Interviewer: The target is a putative transcriptional regulator from Gammaproteobacteria: MKPDTENTTSTSVKAIEHRSPCPIARSLDLMGDRWTLLIMRDALFLKGRTFADFCASRERIPTNLLSDRLRKLVGLGLLDKVPYQERPPRFEYIPTERGKALKPMLRAMKVFGEQHLDGHTKT

The starting binder is a nanobody, numbered sequentially along its chain: QVQLVESGGGLVQAGGSLRLSCAASGAIDILYTMTWFRQAPGKEREFVAAVNRLTGSATYLPSVKGRFTISRDNAKNTVYLQMSSLKPEDTAVYYCGGFNTASKSDPDTKMYWGQGTQVTVSS

Co-folded model of the target and the binder:
Amino acid sequence: MKPDTENTTSTSVKAIEHRSPCPIARSLDLMGDRWTLLIMRDALFLKGRTFADFCASRERIPTNLLSDRLRKLVGLGLLDKVPYQERPPRFEYIPTERGKALKPMLRAMKVFGEQHLDGHTKT
Amino acid sequence: QVQLVESGGGLVQAGGSLRLSCAASGAIDILYTMTWFRQAPGKEREFVAAVNRLTGSATYLPSVKGRFTISRDNAKNTVYLQMSSLKPEDTAVYYCGGFNTASKSDPDTKMYWGQGTQVTVSS
Repeated sequence: MKPDTENTTSTSVKAIEHRSPCPIARSLDLMGDRWTLLIMRDALFLKGRTFADFCASRERIPTNLLSDRLRKLVGLGLLDKVPYQERPPRFEYIPTERGKALKPMLRAMKVFGEQHLDGHTKT
Repeated sequence: QVQLVESGGGLVQAGGSLRLSCAASGAIDILYTMTWFRQAPGKEREFVAAVNRLTGSATYLPSVKGRFTISRDNAKNTVYLQMSSLKPEDTAVYYCGGFNTASKSDPDTKMYWGQGTQVTVSS
């Protein structure tokens, strides 16, 4: 017995809240590009705060991408854009408590990289 | 059009407390971050605190951390600065400010400021 095609039109508004309920997938939707987690690494562990600090990273993120990624990180509540000078206005990008929650994940990525991506060296 | 109006300043004895308010009106939906700066006589304005209106995340000048608390009441479009354990060096005009964090670069960020409220801490 087949259901009446209700799935074809009536509720097919295609409400796309997110692609998957999996927490890992939801995290990747926010930060799964090549640059976002490196900016957070610098902010959380290397005391990067200003646009110039992030520009000076070893990976040399292009400035247009850096601008876009900082705006995204602020919009996601992972960094706060905080003024420290009025004239001219200058800003620091400060990790939030939500942003600091990324520390264990970044530490785990570092351990994996050290042990499995450069790991032909015997101990 | 954005207007910011501070209130709650006054004279208080050292060790005392004061609560500043900043009422925002007009096109305030663009103000994602609200901040307090202060200016002591003969000095430059200095950052005191900032709060993200969407997340409530807060950042503080180190010398006021633990004594001052910034908060928001989005239903009233108001940001507060609760000041405790006040010291004579906290004497200043306190300015409420706000800006849109959606800008892609620091030079494009427009800051909005109130008129200021005087806080005087006597010994």

Where do they meet?

Designer: On the target's strands around Lys81, Pro83 and Phe91, the loop bearing Glu86, and a helical surface with Arg71 and Val74. The binder's CDR3 covers Lys81, Phe91 and the helical surface, its CDR2 hydrogen-bonds to Asp80, and its framework reaches Val82, Pro83 and Glu86. Every structure and outcome here is computed by a prediction model, and none is measured.

Interviewer: Taking the starting design as the baseline, what does Ser103Trp do to affinity?

Designer: It lowers it, by prediction. The binder's Ser103, in CDR3, only grazes the target's Arg71 and Lys81. With tryptophan, the model cannot place the binder reliably, so there are no new contacts to interpret. The large ring may be hard to accommodate there. Serine stays.

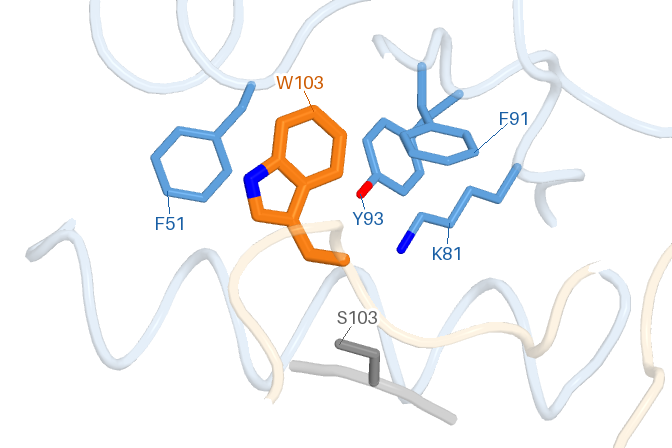
Ser103Trp, laid onto the earlier design's pose, with the old side chain gray, the new one orange, and the target's Phe51, Lys81, Phe91 and Tyr93 blue. These views use one predicted model apiece and draw its polar contacts as dashes; only those that persist from model to model count as bonds in the text.

Interviewer: What's the binding verdict on Thr101Pro?

Designer: Favorable, with stronger binding predicted. Threonine at this CDR3 position rests against the target's Val74. Proline keeps that contact and adds Lys81, while the binder's Asp106 settles against the target's Tyr93. A compact ring plausibly fits well between valine and the hydrocarbon stem of lysine. This variant becomes the baseline.

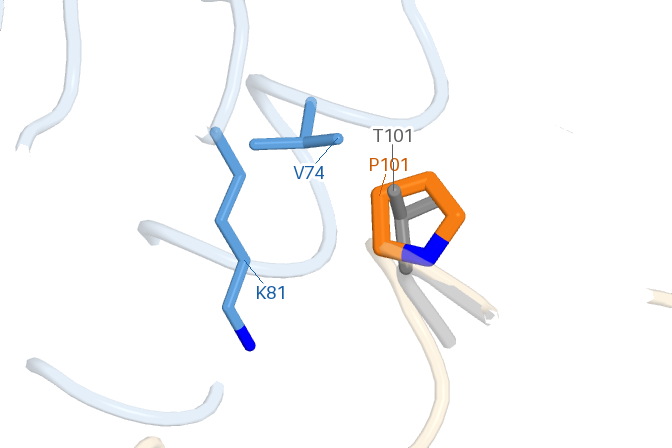
Thr101Pro with the target's Val74 and Lys81.

Interviewer: Ser105Pro: good idea or bad idea for binding?

Designer: Neither, really. Predicted binding holds steady. Ser105 in CDR3 brushes the target's Ser67 and Lys81, whereas proline sits against Phe51 and Ser67. Next door, the binder's Asp106 gains a hydrogen bond to the target's Phe91 backbone, but loses a salt bridge to Lys81 and its hydrogen bond and packing with Tyr93. Gains and losses seem to cancel, and the baseline keeps serine.

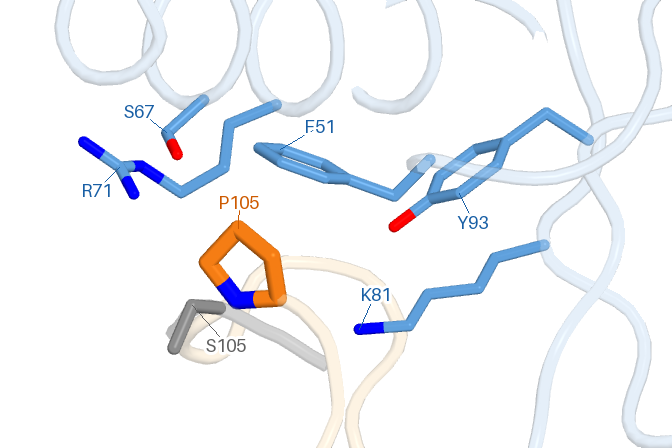
Ser105Pro with the target's Phe51, Ser67, Arg71, Lys81 and Tyr93.

Interviewer: Is the effect of Phe99Leu on affinity positive, negative or null?

Designer: Strongly negative in the prediction. The binder's Phe99, in CDR3, nestles among the target's Lys81, Pro83 and Phe91. The leucine variant yields no trustworthy arrangement of the complex. Leucine is hydrophobic too, so I infer that this spot needs the size and flat shape of the phenyl ring. The swap is dropped.

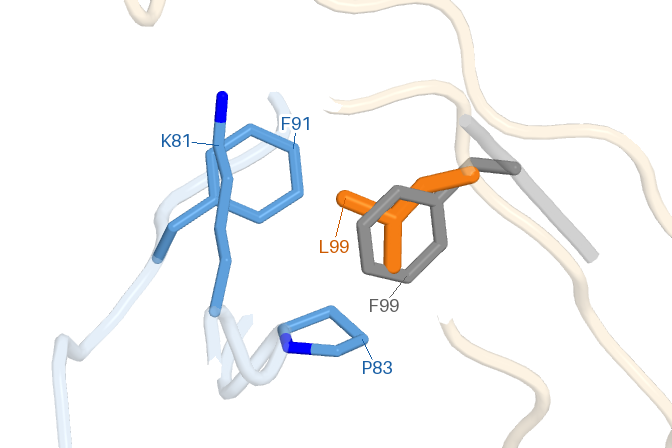
Phe99Leu with the target's Lys81, Pro83 and Phe91.

Interviewer: What happens to binding if we go with Phe99Trp?

Designer: It is expected to get much weaker. Again, phenylalanine's contacts with the target's Lys81, Pro83 and Phe91 give way to a complex the model cannot settle on. Being aromatic is apparently not enough, and with both a smaller and a larger side chain faring badly, a close fit seems likely. Phe99 remains.

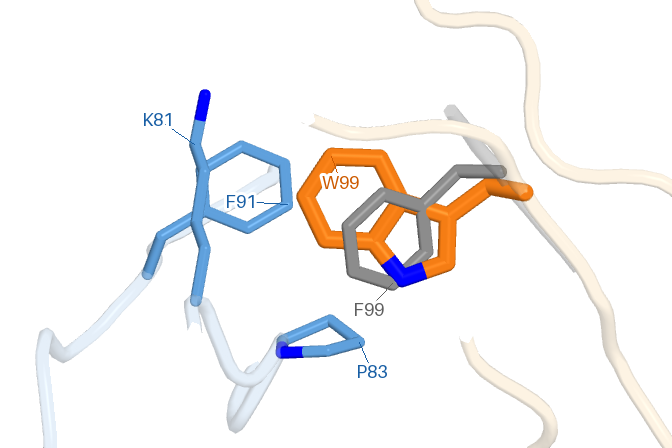
Phe99Trp with the target's Lys81, Pro83 and Phe91.

Interviewer: Is it correct to say that the Thr109Asp variant outperforms the baseline?

Designer: No, it is predicted to underperform badly. Thr109 in CDR3 hydrogen-bonds to the target's Lys81 and leans on Phe91. Aspartate might seem a natural partner for lysine, but this variant's placement is too uncertain to read. Perhaps losing threonine's methyl group and putting a charge beside an aromatic ring costs too much. Threonine is kept.

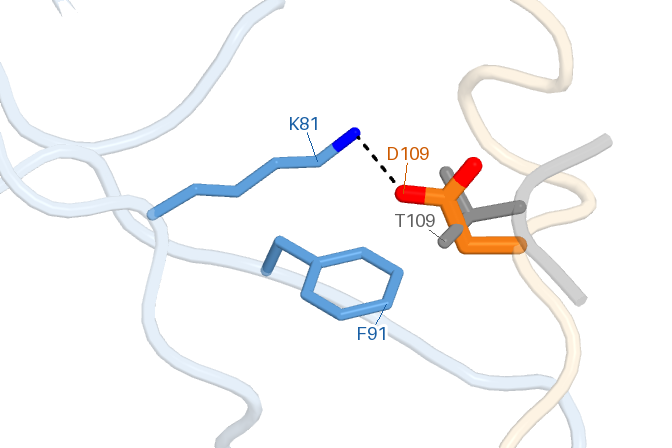
Thr109Asp with the target's Lys81 and Phe91.

Interviewer: What does Ala102Leu do to affinity?

Designer: It raises the computed affinity. Alanine at this CDR3 position touches the target's Arg71, and leucine reaches Val74 as well. The binder's Lys104 also comes to lie against Arg71, although Asp106 loses its packing with the target's Phe91 and Tyr93. Leucine probably covers more of the nonpolar surface formed by valine and the stem of arginine. It joins the baseline.

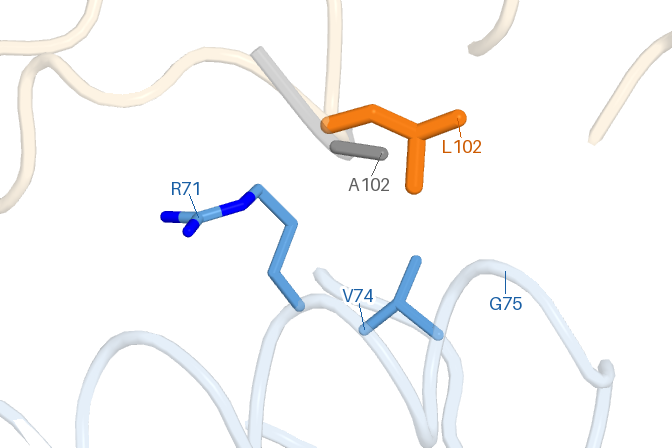
Ala102Leu with the target's Arg71, Val74 and Gly75.

Interviewer: And the verdict on Ile30Arg?

Designer: Favorable, as modelled binding strengthens. Position 30 is in CDR1, where neither isoleucine nor arginine makes lasting contact with the target. The only interface change is that the binder's Phe47 loses touch with the target's Pro83, so the contacts don't explain the gain. Arg30 is carried forward.

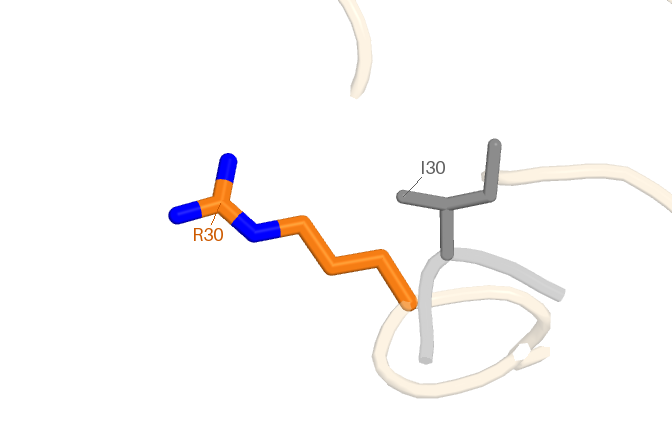
Ile30Arg, with no target residue close enough to draw.

Interviewer: Is Leu102Trp a good idea or a bad one?

Designer: A bad one, with a steep predicted drop in binding. Leucine spans the target's Arg71 and Val74. Tryptophan keeps Val74 but trades Arg71 for Gly75, and the binder's Phe47 regains the target's Pro83. The ring may be too large to lie where leucine does, which would push it along the helix. Leucine stays.

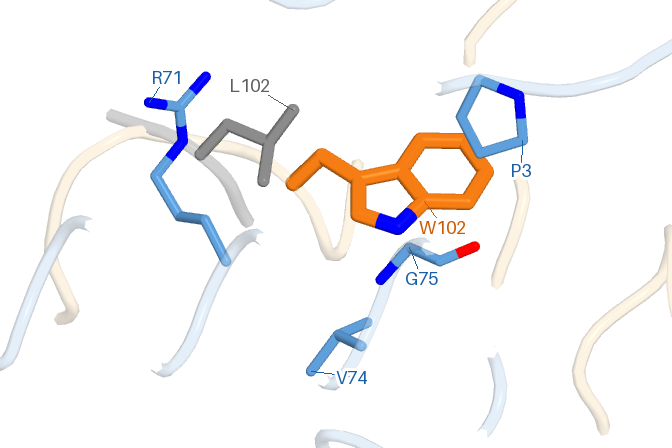
Leu102Trp with the target's Pro3, Arg71, Val74 and Gly75.

Interviewer: With Leu102 and Arg30 now in the baseline, is Phe99Trp positive, negative or null?

Designer: Sharply negative again, according to the model. This time the complex can be read. Tryptophan meets the target's Lys81, Pro83 and Phe91, just as phenylalanine does, but the binder's Met111 loses its contact with Phe91. The extra bulk may disturb the neighboring side chains, so touching the same residues need not mean fitting as well. Phenylalanine stays.

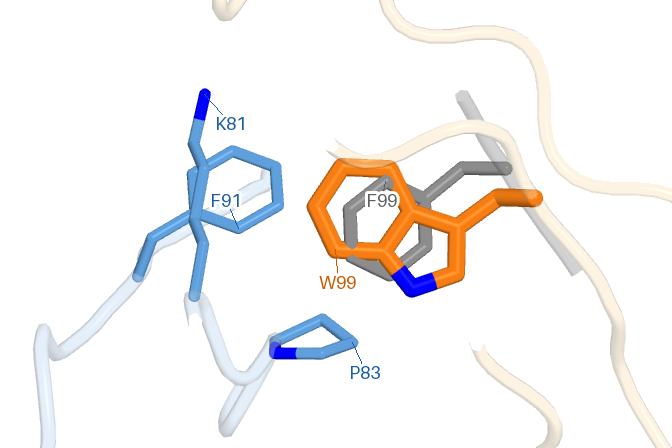
Phe99Trp in the updated binder, with the target's Lys81, Pro83 and Phe91.

Interviewer: What happens if we go back with Leu102Ala?

Designer: Predicted binding gets weaker. Alanine gives up the target's Val74 and only skims Arg71. The binder's Pro101 also parts from the target's Lys81, and its Lys104 from Arg71. With alanine apparently too short and tryptophan too large, a medium-sized side chain seems to suit this helical surface. The baseline keeps leucine.

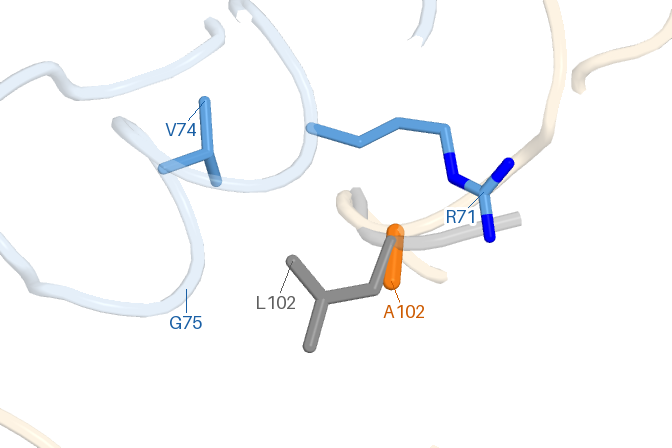
Leu102Ala with the target's Arg71, Val74 and Gly75.

Interviewer: Would it be correct to say that Pro107Ala outperforms the baseline?

Designer: Yes, in predicted binding it does. Neither residue at this CDR3 position stays in contact with the target. Elsewhere, the binder's Thr109 now presses against the target's Lys81 and its Phe47 returns to Pro83, while Lys104 leaves Arg71. Removing proline's backbone constraint may let the loop settle better, though that is an inference. Ala107 enters the baseline.

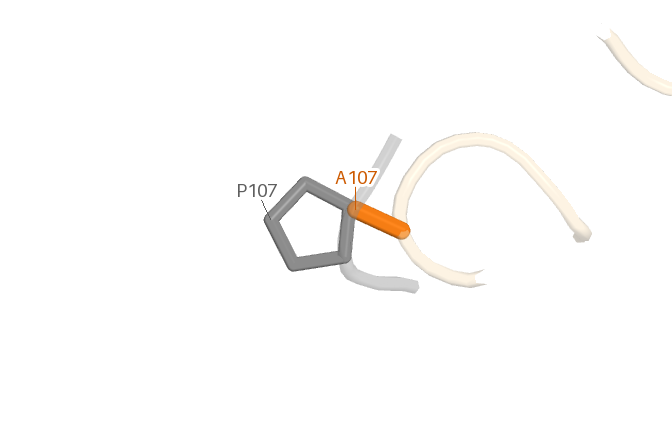
Pro107Ala, with no target residue near enough to draw.

Interviewer: What does Thr33Ser do to affinity?

Designer: Nothing meaningful, as the computed affinity holds steady. Both side chains at this CDR1 position sit just within reach of the target's Lys81. The binder's Phe47 slips off the target's Pro83 at no evident cost. Threonine's methyl group seems to contribute little here, and the baseline is unchanged.

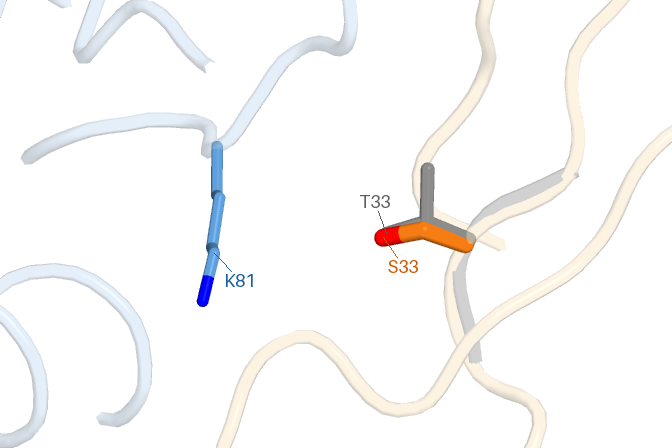
Thr33Ser with the target's Lys81.

Interviewer: What's the verdict on Pro101Ser?

Designer: Indifferent, with no real change predicted. Serine keeps proline's contact with the target's Lys81 and loses Val74, while the binder's Asn52 in CDR2 gains a hydrogen bond to the target's Asp80. So proline's rigidity does not appear essential in this baseline, and a compact residue that meets Lys81 may be enough. Proline is retained.

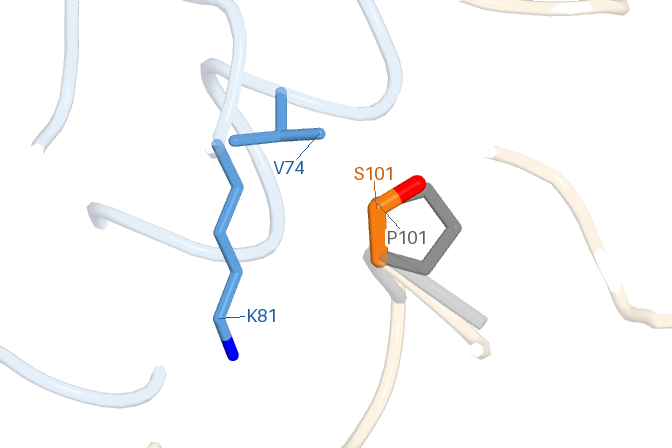
Pro101Ser with the target's Val74 and Lys81.

Interviewer: Pro101Trp: good idea or bad?

Designer: Bad, with binding expected to fall sharply. Tryptophan keeps the target's Val74 and Lys81 and adds Gly75, and the binder's Asn52 hydrogen-bonds to Asp80. But the binder's Leu102 loses the target's Val74, its Thr109 no longer presses against Lys81, and its Phe47 leaves Pro83. The big ring probably displaces its neighbors. Proline stays.

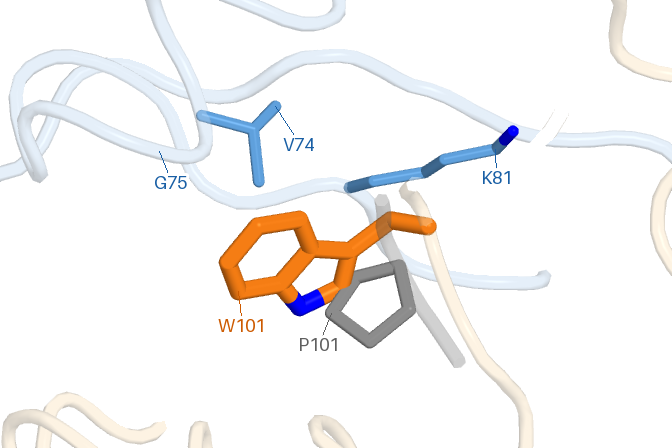
Pro101Trp with the target's Val74, Gly75 and Lys81.

Interviewer: Which design comes out best overall?

Designer: The one carrying Ile30Arg/Thr101Pro/Ala102Leu/Pro107Ala. It is predicted to bind far better than the starting design, and its interface is modelled with confidence.

Its sequence is: QVQLVESGGGLVQAGGSLRLSCAASGAIDRLYTMTWFRQAPGKEREFVAAVNRLTGSATYLPSVKGRFTISRDNAKNTVYLQMSSLKPEDTAVYYCGGFNPLSKSDADTKMYWGQGTQVTVSS

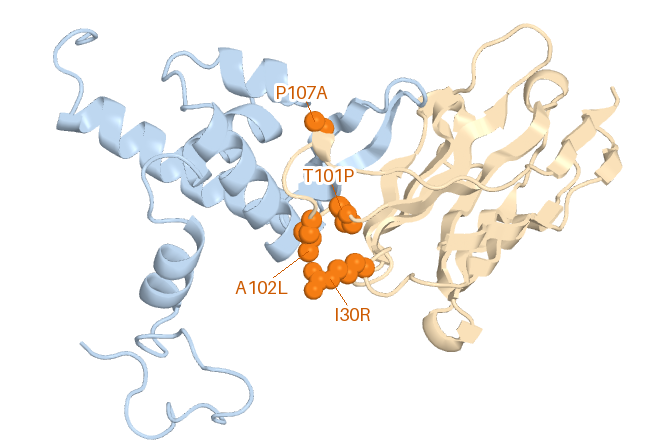
The whole final complex, with the target pale blue, the binder pale orange, and the side chains that differ from the start as orange spheres.

Interviewer: So what does this target want from a binder?

Designer: The predictions favor a close fit over the target's Lys81, Pro83 and Phe91. On the binder, that means phenylalanine at 99 and threonine at 109, with Met111 alongside and Asp106 bonding to the target's Lys81 and Tyr93. Toward the target's Arg71 and Val74, they favor a compact residue at 101, either proline or serine, and a medium-sized hydrophobic one, leucine, at 102. Away from direct contact, they prefer alanine at 107 and, for reasons unexplained, arginine at 30.

The rest of the modelled interface is untested by swaps. The binder's Thr35, Phe37, Phe47 and Thr59 lie along the target strand bearing Val82 and Pro83, its Arg45 and Trp113 meet Glu86, and its Ser57 hydrogen-bonds to Asp80.

The predictions argue against tryptophan at binder positions 99, 101, 102 and 103, against shrinking Phe99 or Leu102, and against aspartate at 109. They favor side chains sized to the space, which leave their neighbors' packing in place.